The target is the co-chaperone DjlA N-terminal domain-containing protein of Clostridium bornimense, possibly just one domain of it: MFLKELNKDEAIAFTNLMSEFVLADEEVGKGEEALMERLYNEIGFPEEELVAVSFEDAINTIKSSSDRIKNIVYFELIKIGLADGEYNLDEVEFLQALGDNLEIARSKRIAFSNYYYKYSDVNVEESEEARKEVEDIINN

The starting design is an 86-residue minibinder: MTEAEILKEKARGVIEKIRAALREYGGDPGEPVVVNIKTAAAEVEAQVDATPDDGGAKTVKKLLEVARGLLVRLMFAARRVAKANQ

Structure prediction before any mutation:
Amino acid sequence: MFLKELNKDEAIAFTNLMSEFVLADEEVGKGEEALMERLYNEIGFPEEELVAVSFEDAINTIKSSSDRIKNIVYFELIKIGLADGEYNLDEVEFLQALGDNLEIARSKRIAFSNYYYKYSDVNVEESEEARKEVEDIINN
Amino acid sequence: MTEAEILKEKARGVIEKIRAALREYGGDPGEPVVVNIKTAAAEVEAQVDATPDDGGAKTVKKLLEVARGLLVRLMFAARRVAKANQ
Repeated sequence: MFLKELNKDEAIAFTNLMSEFVLADEEVGKGEEALMERLYNEIGFPEEELVAVSFEDAINTIKSSSDRIKNIVYFELIKIGLADGEYNLDEVEFLQALGDNLEIARSKRIAFSNYYYKYSDVNVEESEEARKEVEDIINN
Repeated sequence: MTEAEILKEKARGVIEKIRAALREYGGDPGEPVVVNIKTAAAEVEAQVDATPDDGGAKTVKKLLEVARGLLVRLMFAARRVAKANQ
């Protein structure tokens, strides 16, 4: 939904944060694979341009971005953690570190998580209400 | 073992997975993303081998993270080819 707003450097950073998030336990689940593929397609840059960089370089790129971009990155990564219905401990720790590095307020992190639970049965791209709600969380 | 030695073993393991996947790649090996992955994996391995076992842990950790990103990129290229061949 929002990954089209990333410029090329931000897209490179996001894909590498995604890779570290899902490979923390050295395996990618099938639900995670399908979601990651959809997110790669949404980003819209050619595969060959989405080069590998370190986690430190990726996080530093996003730390330099606007608050809107930081919120988008956090929001889209928690979607992956919820793909199998529950966070595991490694995912919780990664997202806590990510939120801290990107300086995302705890109330906002909670609002993003509650959003996914509230709209778990809804196609959010087809719901004006769901789109407006997440825009309000990202912007405020 | 030092922290760097442990991380080097992990990085070499990821690089071997990349090589295995490249050998089994069902698409065009001249495809830009595949050529880039092969080149970058070789560069990562050379830098891992050049990094000291004493004091090099931070550098090797970055190299391991890059290698993991290369593996994920190759997995998606391979998945794309497998879907096209269905």

The site on the target mixes hydrophobic residues, including M18, L23, M36, L39, Y40 and the loop from L50 to V53, with glutamates such as E20, E37, E47, E48 and E56. The binder faces it mainly with helix 3, plus the beginning of helix 2. All structures and binding effects described here come from computation, and none has been measured. Each candidate is made from the parent, meaning the best design so far, and is compared with it.

## Candidate 1: E31F/K58P/E65D

Computed binding goes down with E31F/K58P/E65D. In the parent, binder E31 and E65 lie near like charges, target E47 and E20, but E65 also hydrogen-bonds to the backbone of target F55. The candidate cannot be placed reliably on the target. Aspartate may be too short for that bond, or proline may disturb helix 3.

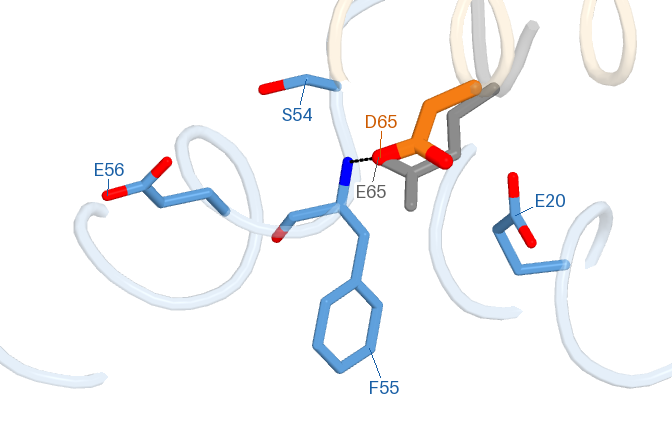
E65D near target E20 and F55, with the old side chain gray, the new one orange and target residues blue. Here and below, any dashes link polar atoms that lie close in one sampled model; the text follows the consensus of the predictions, so the two can differ.

## Candidate 2: E31Q/F76L/R80Y

E31Q/F76L/R80Y is predicted to be damaging. The parent's F76 rests against target M36, E37 and Y40, and its R80 forms a salt bridge with target E47. Tyrosine cannot keep that charge pair, a plausible cost, but there is no dependable model of the new complex to check.

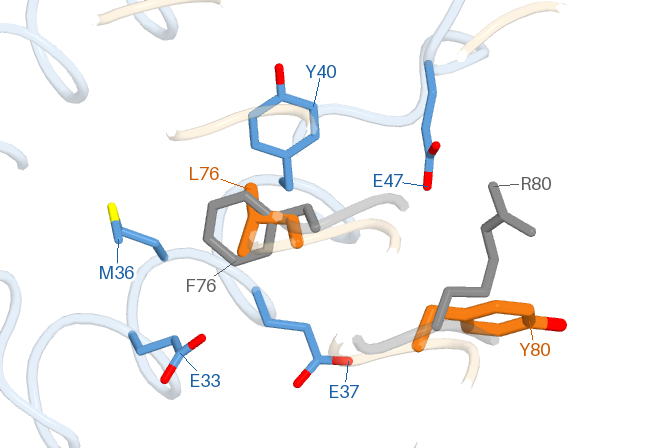
F76L and R80Y with target M36, E37, Y40 and E47.

## Candidate 3: V72F/F76L

With V72F/F76L, the modelled interaction gets much stronger. Binder V72 touches target S19 and L23, whereas F72 spans target M18, S19, M36 and Y40. The smaller L76 keeps target E37 and Y40 but gives up M36. The new ring probably fills a hydrophobic patch while leucine makes room one helical turn away, though their contributions are not separated. Both mutations are carried forward.

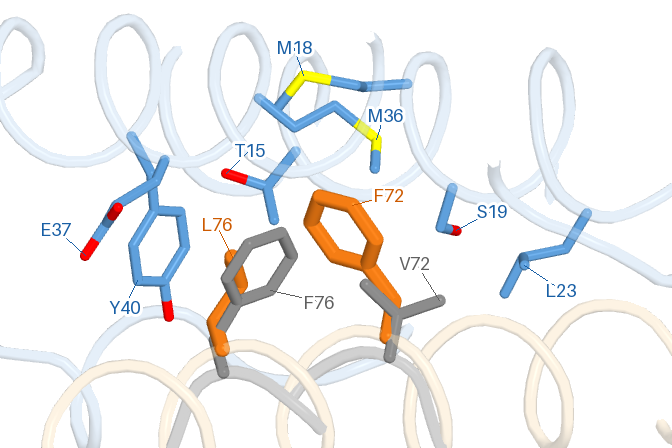
V72F and F76L among target M18, S19, L23, M36, E37 and Y40.

## Candidate 4: K38R

K38R leaves computed binding about the same. Neither side chain at this helix 2 position makes a lasting contact with the target, and the positive charge is preserved. A few contacts shift elsewhere, and the parent is kept.

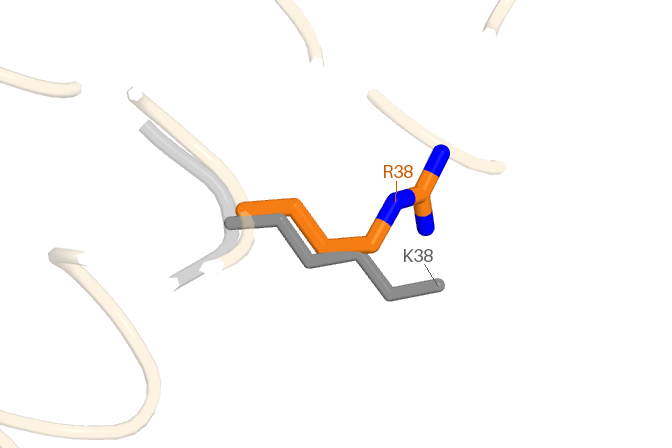
K38R, with no target residue near enough to draw.

## Candidate 5: A41L

A41L is predicted to be advantageous and joins the parent. Neither residue at this helix 2 position engages the target steadily. Elsewhere, binder R73 gains a hydrogen bond to the backbone of target E47, and binder E65 loses its packing against target E20. Leucine might help the binder's helices fit together, but the contacts do not clearly explain the gain.

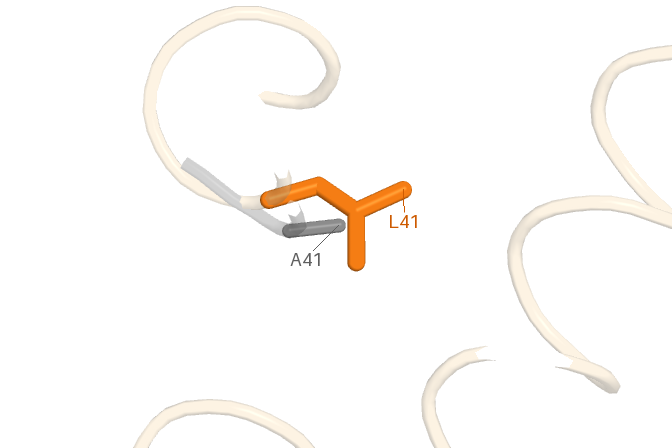
A41L, with no target residue in drawing range.

## Candidate 6: L76S

The modelled interaction gets weaker with L76S. Leucine lies against target E37 and Y40, while serine retains only Y40, and binder R73 loses its bond to the target E47 backbone. A small polar side chain probably covers this partly hydrophobic surface poorly.

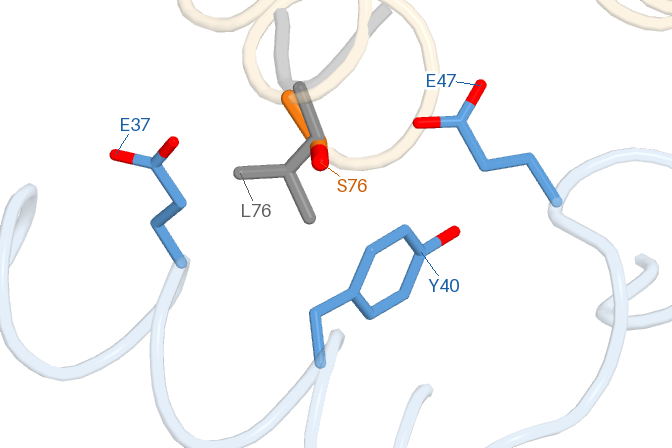
L76S beside target E37, Y40 and E47.

## Candidate 7: P32D/R73K/A77L

P32D/R73K/A77L sends computed binding down. Binder position 32 loses its contact with target E48, perhaps because aspartate is repelled. K73 keeps arginine's hydrogen bond to the backbone of target L50 but not the one to E47, and L77, like alanine, only grazes target E47. The loss cannot be assigned to one mutation.

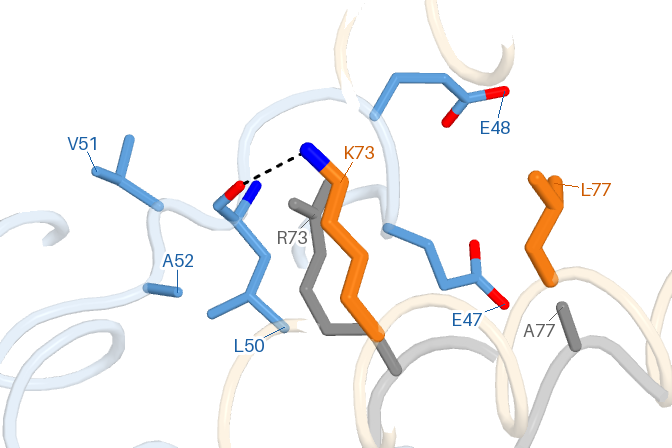
R73K and A77L near target E47, E48, L50 and V51.

## Candidate 8: K58P/R79A

The pair K58P/R79A is predicted to be damaging. Alanine removes binder R79's salt bridges to target E33 and E37, and the bridge from binder K83 to target E37 goes too. Binder position 58 has no lasting target contact, but proline there could strain helix 3. Either change may be responsible.

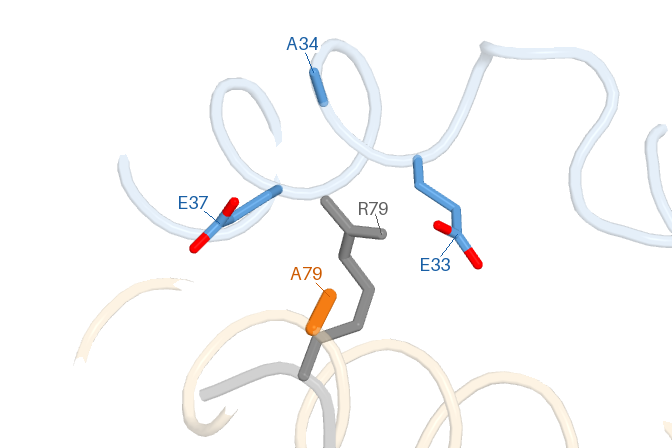
R79A opposite target E33, A34 and E37.

## Candidate 9: E65L/V66S/F72I

Computed binding drops sharply with E65L/V66S/F72I. Three helix 3 contact residues change at once: E65 bonds to the target F55 backbone, V66 meets target V53 and S54, and F72 covers the patch around target M18 and M36. No trustworthy arrangement emerges for the candidate, so lost hydrogen bonding and poorer packing are only possible causes.

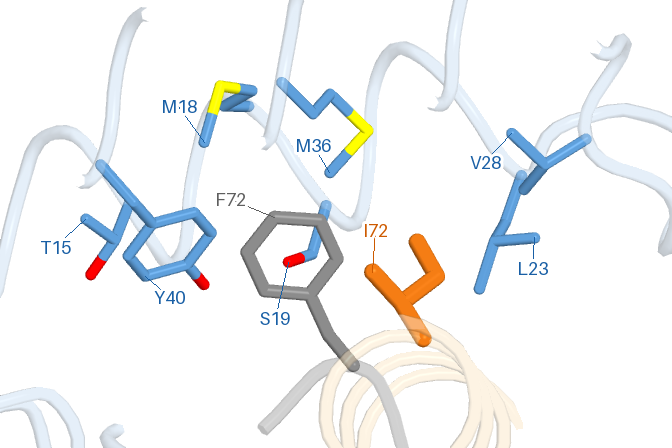
F72I with target M18, S19, L23, M36 and Y40.

## Candidate 10: V33K

V33K makes the modelled interaction much weaker. Valine, early in helix 2, sits against target E47 and E48, whereas lysine hardly reaches E48 despite its complementary charge. Binder R73 also finds new partners in target T15, N16 and V51, suggesting a shifted fit. Nonpolar packing seems to matter more here than charge.

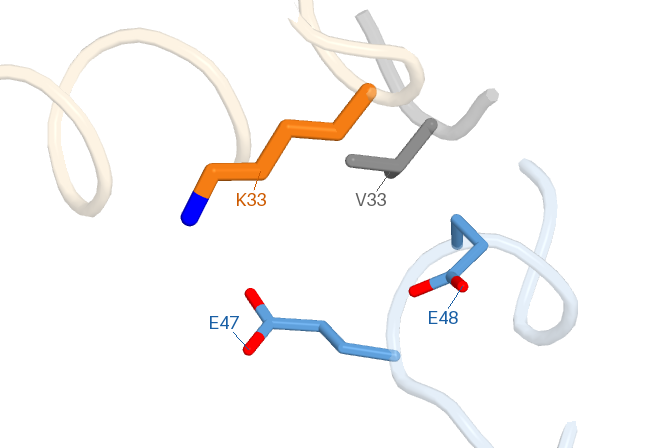
V33K next to target E47 and E48.

## Candidate 11: T51S/R73I/R79A

Computed binding goes up with T51S/R73I/R79A, and all three mutations enter the parent. Binder I73 gives up arginine's hydrogen bonds to the target backbone but stays against target L50 and V51. A79 trades the salt bridges to target E33 and E37 for contact with M36 and Y40. Binder loop position 51 has no steady target contact before or after.

Binder F72 also gains target T15 and V22 while leaving Y40. Removing two long arginines may let helix 3 settle onto the hydrophobic surface, although no mutation is isolated. R79A also appears in candidate 8, so its salt bridges look dispensable at least in this combination.

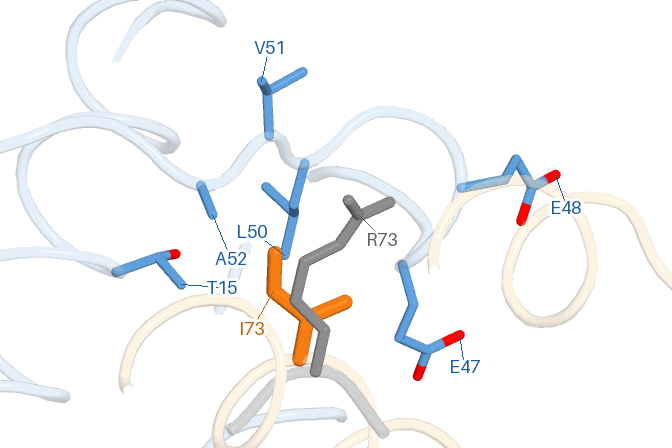
R73I beside target E47, L50, V51 and A52.

## Candidate 12: K83Q

K83Q is predicted to be tolerated, with no gain to carry forward. Lysine touches target Y40 and forms a salt bridge with target E37, while glutamine just brushes E37. This charge pair near the end of helix 3 apparently adds little, perhaps because water competes for it.

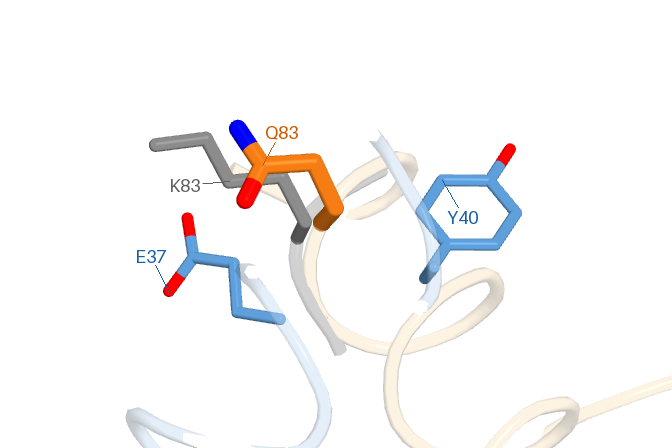
K83Q with target E37 and Y40.

## Candidate 13: E65K/A77V/R80T

The modelled interaction gets far weaker with E65K/A77V/R80T. Lysine might seem a good partner for target E20, but it replaces the glutamate bonded to the target F55 backbone. Threonine cannot keep binder R80's salt bridge to target E47, and V77 adds bulk beside that same glutamate. These possible costs are read from the parent, since the candidate's placement is uncertain.

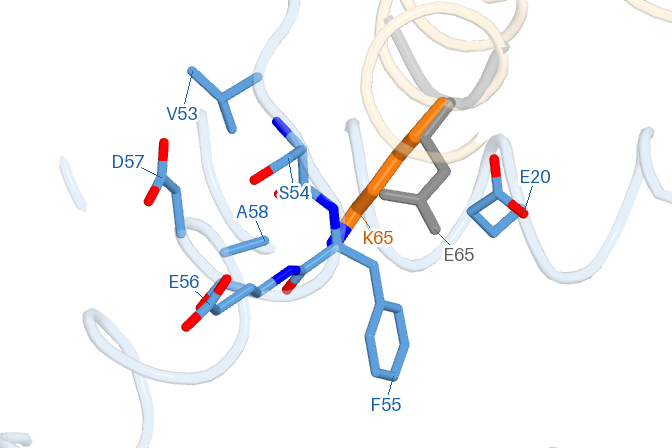
E65K laid onto the parent's pose, near target E20, F55 and E56.

## Candidate 14: N36D

N36D is predicted to be severely damaging. Binder N36, in helix 2, only skims target E48, and the mutant yields no reliable complex. Aspartate is nearly the same size as asparagine, so the likeliest cause is repulsion between the new negative charge and the acidic region around target E48.

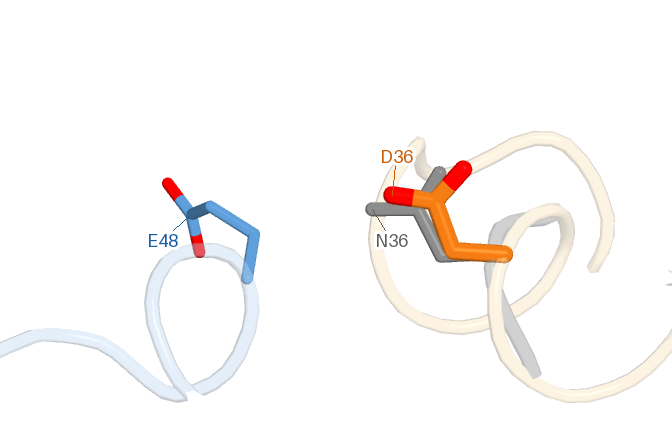
N36D superimposed on the parent's pose, beside target E48.

## Candidate 15: V33L/K62P/V66M

Computed binding holds level with V33L/K62P/V66M, and the parent stays. Binder L33 still meets target E47 and E48, and M66 still meets target A52 and V53, so both positions seem to accept larger nonpolar residues. P62 loses lysine's salt bridge to target E56. Proline in helix 3 is evidently not always costly, though effects could offset one another.

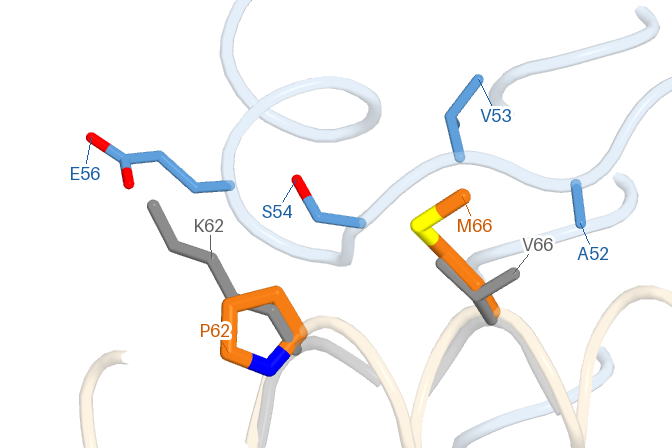
V66M and K62P along target A52, V53, S54 and E56.

## Candidate 16: F72I

On its own, F72I is predicted to be tolerated, and it is not adopted. Isoleucine keeps target S19, L23 and M36 but loses T15, M18, V22 and L39. New contacts from binder M75 to target V28 and E32 may compensate. This shifts suspicion in candidate 9 toward E65L or V66S, although the parent there is different.

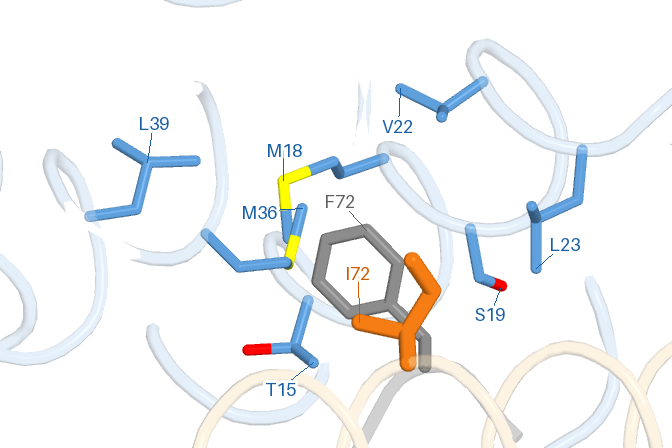
F72I among target M18, S19, V22, L23, M36 and L39.

## Candidate 17: I73W

With I73W, computed binding goes down steeply. Isoleucine touches target L50 and V51, while tryptophan reaches target T15, F45, L50 and A52 and bonds to the V51 backbone. However, binder E65, L76 and A77 lose their packing against target E20, Y40 and E47, respectively. The bulky ring probably gains its own contacts by displacing the rest of helix 3.

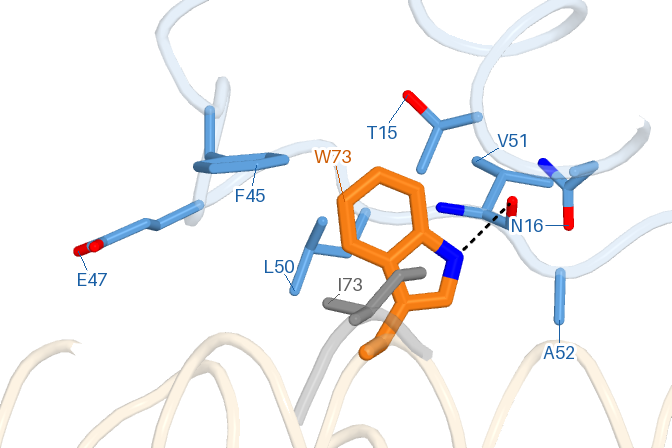
I73W with target T15, F45, L50, V51 and A52.

## Candidate 18: L76I

The modelled interaction is essentially unchanged by L76I, so leucine remains. Both side chains contact target L39 and Y40, with isoleucine exchanging target M36 for E47. Taken with L76S, this suggests that nonpolar bulk matters more here than exact branching.

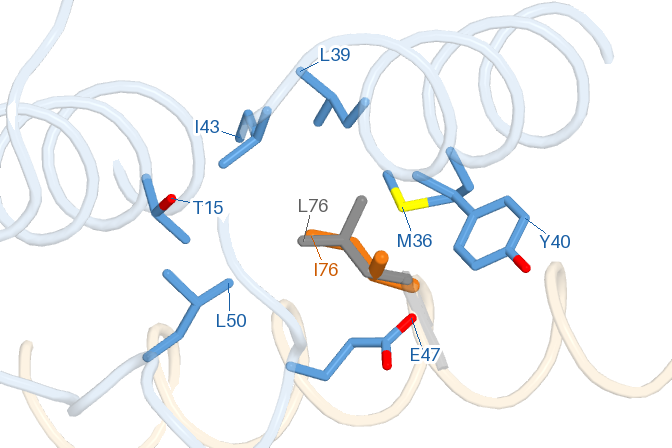
L76I near target M36, L39, Y40 and E47.

## Candidate 19: K62H

K62H makes little difference to computed binding and is not kept. Histidine preserves the contact with target S54 but loses the salt bridge to target E56. Binder K58 picks up that bridge, which may cushion the change.

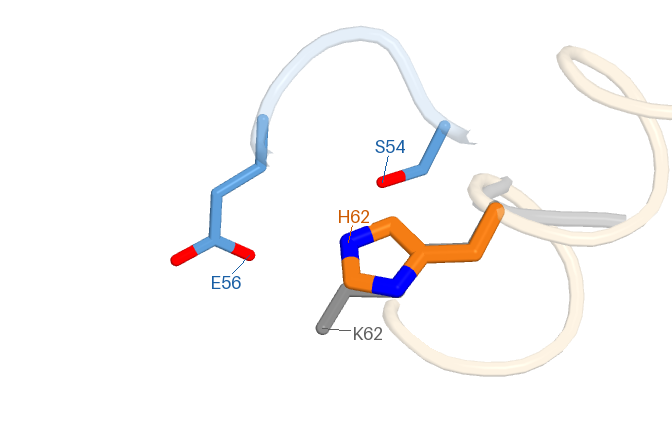
K62H beside target S54 and E56.

## The resulting design

The best design overall is candidate 11, which carries A41L/T51S/V72F/R73I/F76L/R79A. Its interface is modelled with confidence, and its predicted binding is far stronger than that of the starting design.

Its sequence is: MTEAEILKEKARGVIEKIRAALREYGGDPGEPVVVNIKTALAEVEAQVDASPDDGGAKTVKKLLEVARGLLFILMLAAARVAKANQ

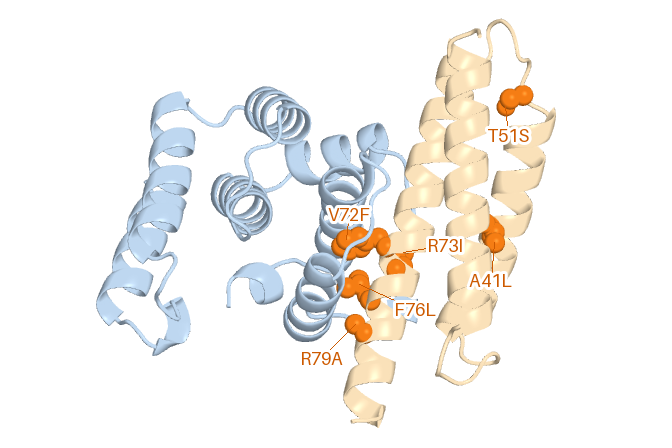
The whole final complex, with the target pale blue, the binder pale orange and side chains that differ from the start as orange spheres.

## What the target wants

The predictions favor a helix with a nonpolar face of well-matched size. Binder position 72 takes phenylalanine or isoleucine against target S19, L23 and M36, and position 76 takes leucine or isoleucine against target L39 and Y40. Isoleucine at 73, on target L50 and V51, is favored in a combination that includes alanine at 79. Nonpolar residues also suit binder positions 33 and 66, and leucine at 41 helps from outside the interface.

Around that face, the predictions favor keeping binder E65, bonded to the target F55 backbone, and binder R80, paired with target E47, although both are only mutated alongside other positions. Binder R68 pairs with target E20 but is untested. The lysines at binder positions 62 and 83 appear replaceable.

The changes to avoid, according to the predictions, are a negative charge at binder position 36 near target E48, lysine at 33, a small polar residue at 76, and a side chain as bulky as tryptophan at 73. Proline at binder position 58 is also suspect, since computed binding goes down in both combinations that contain it.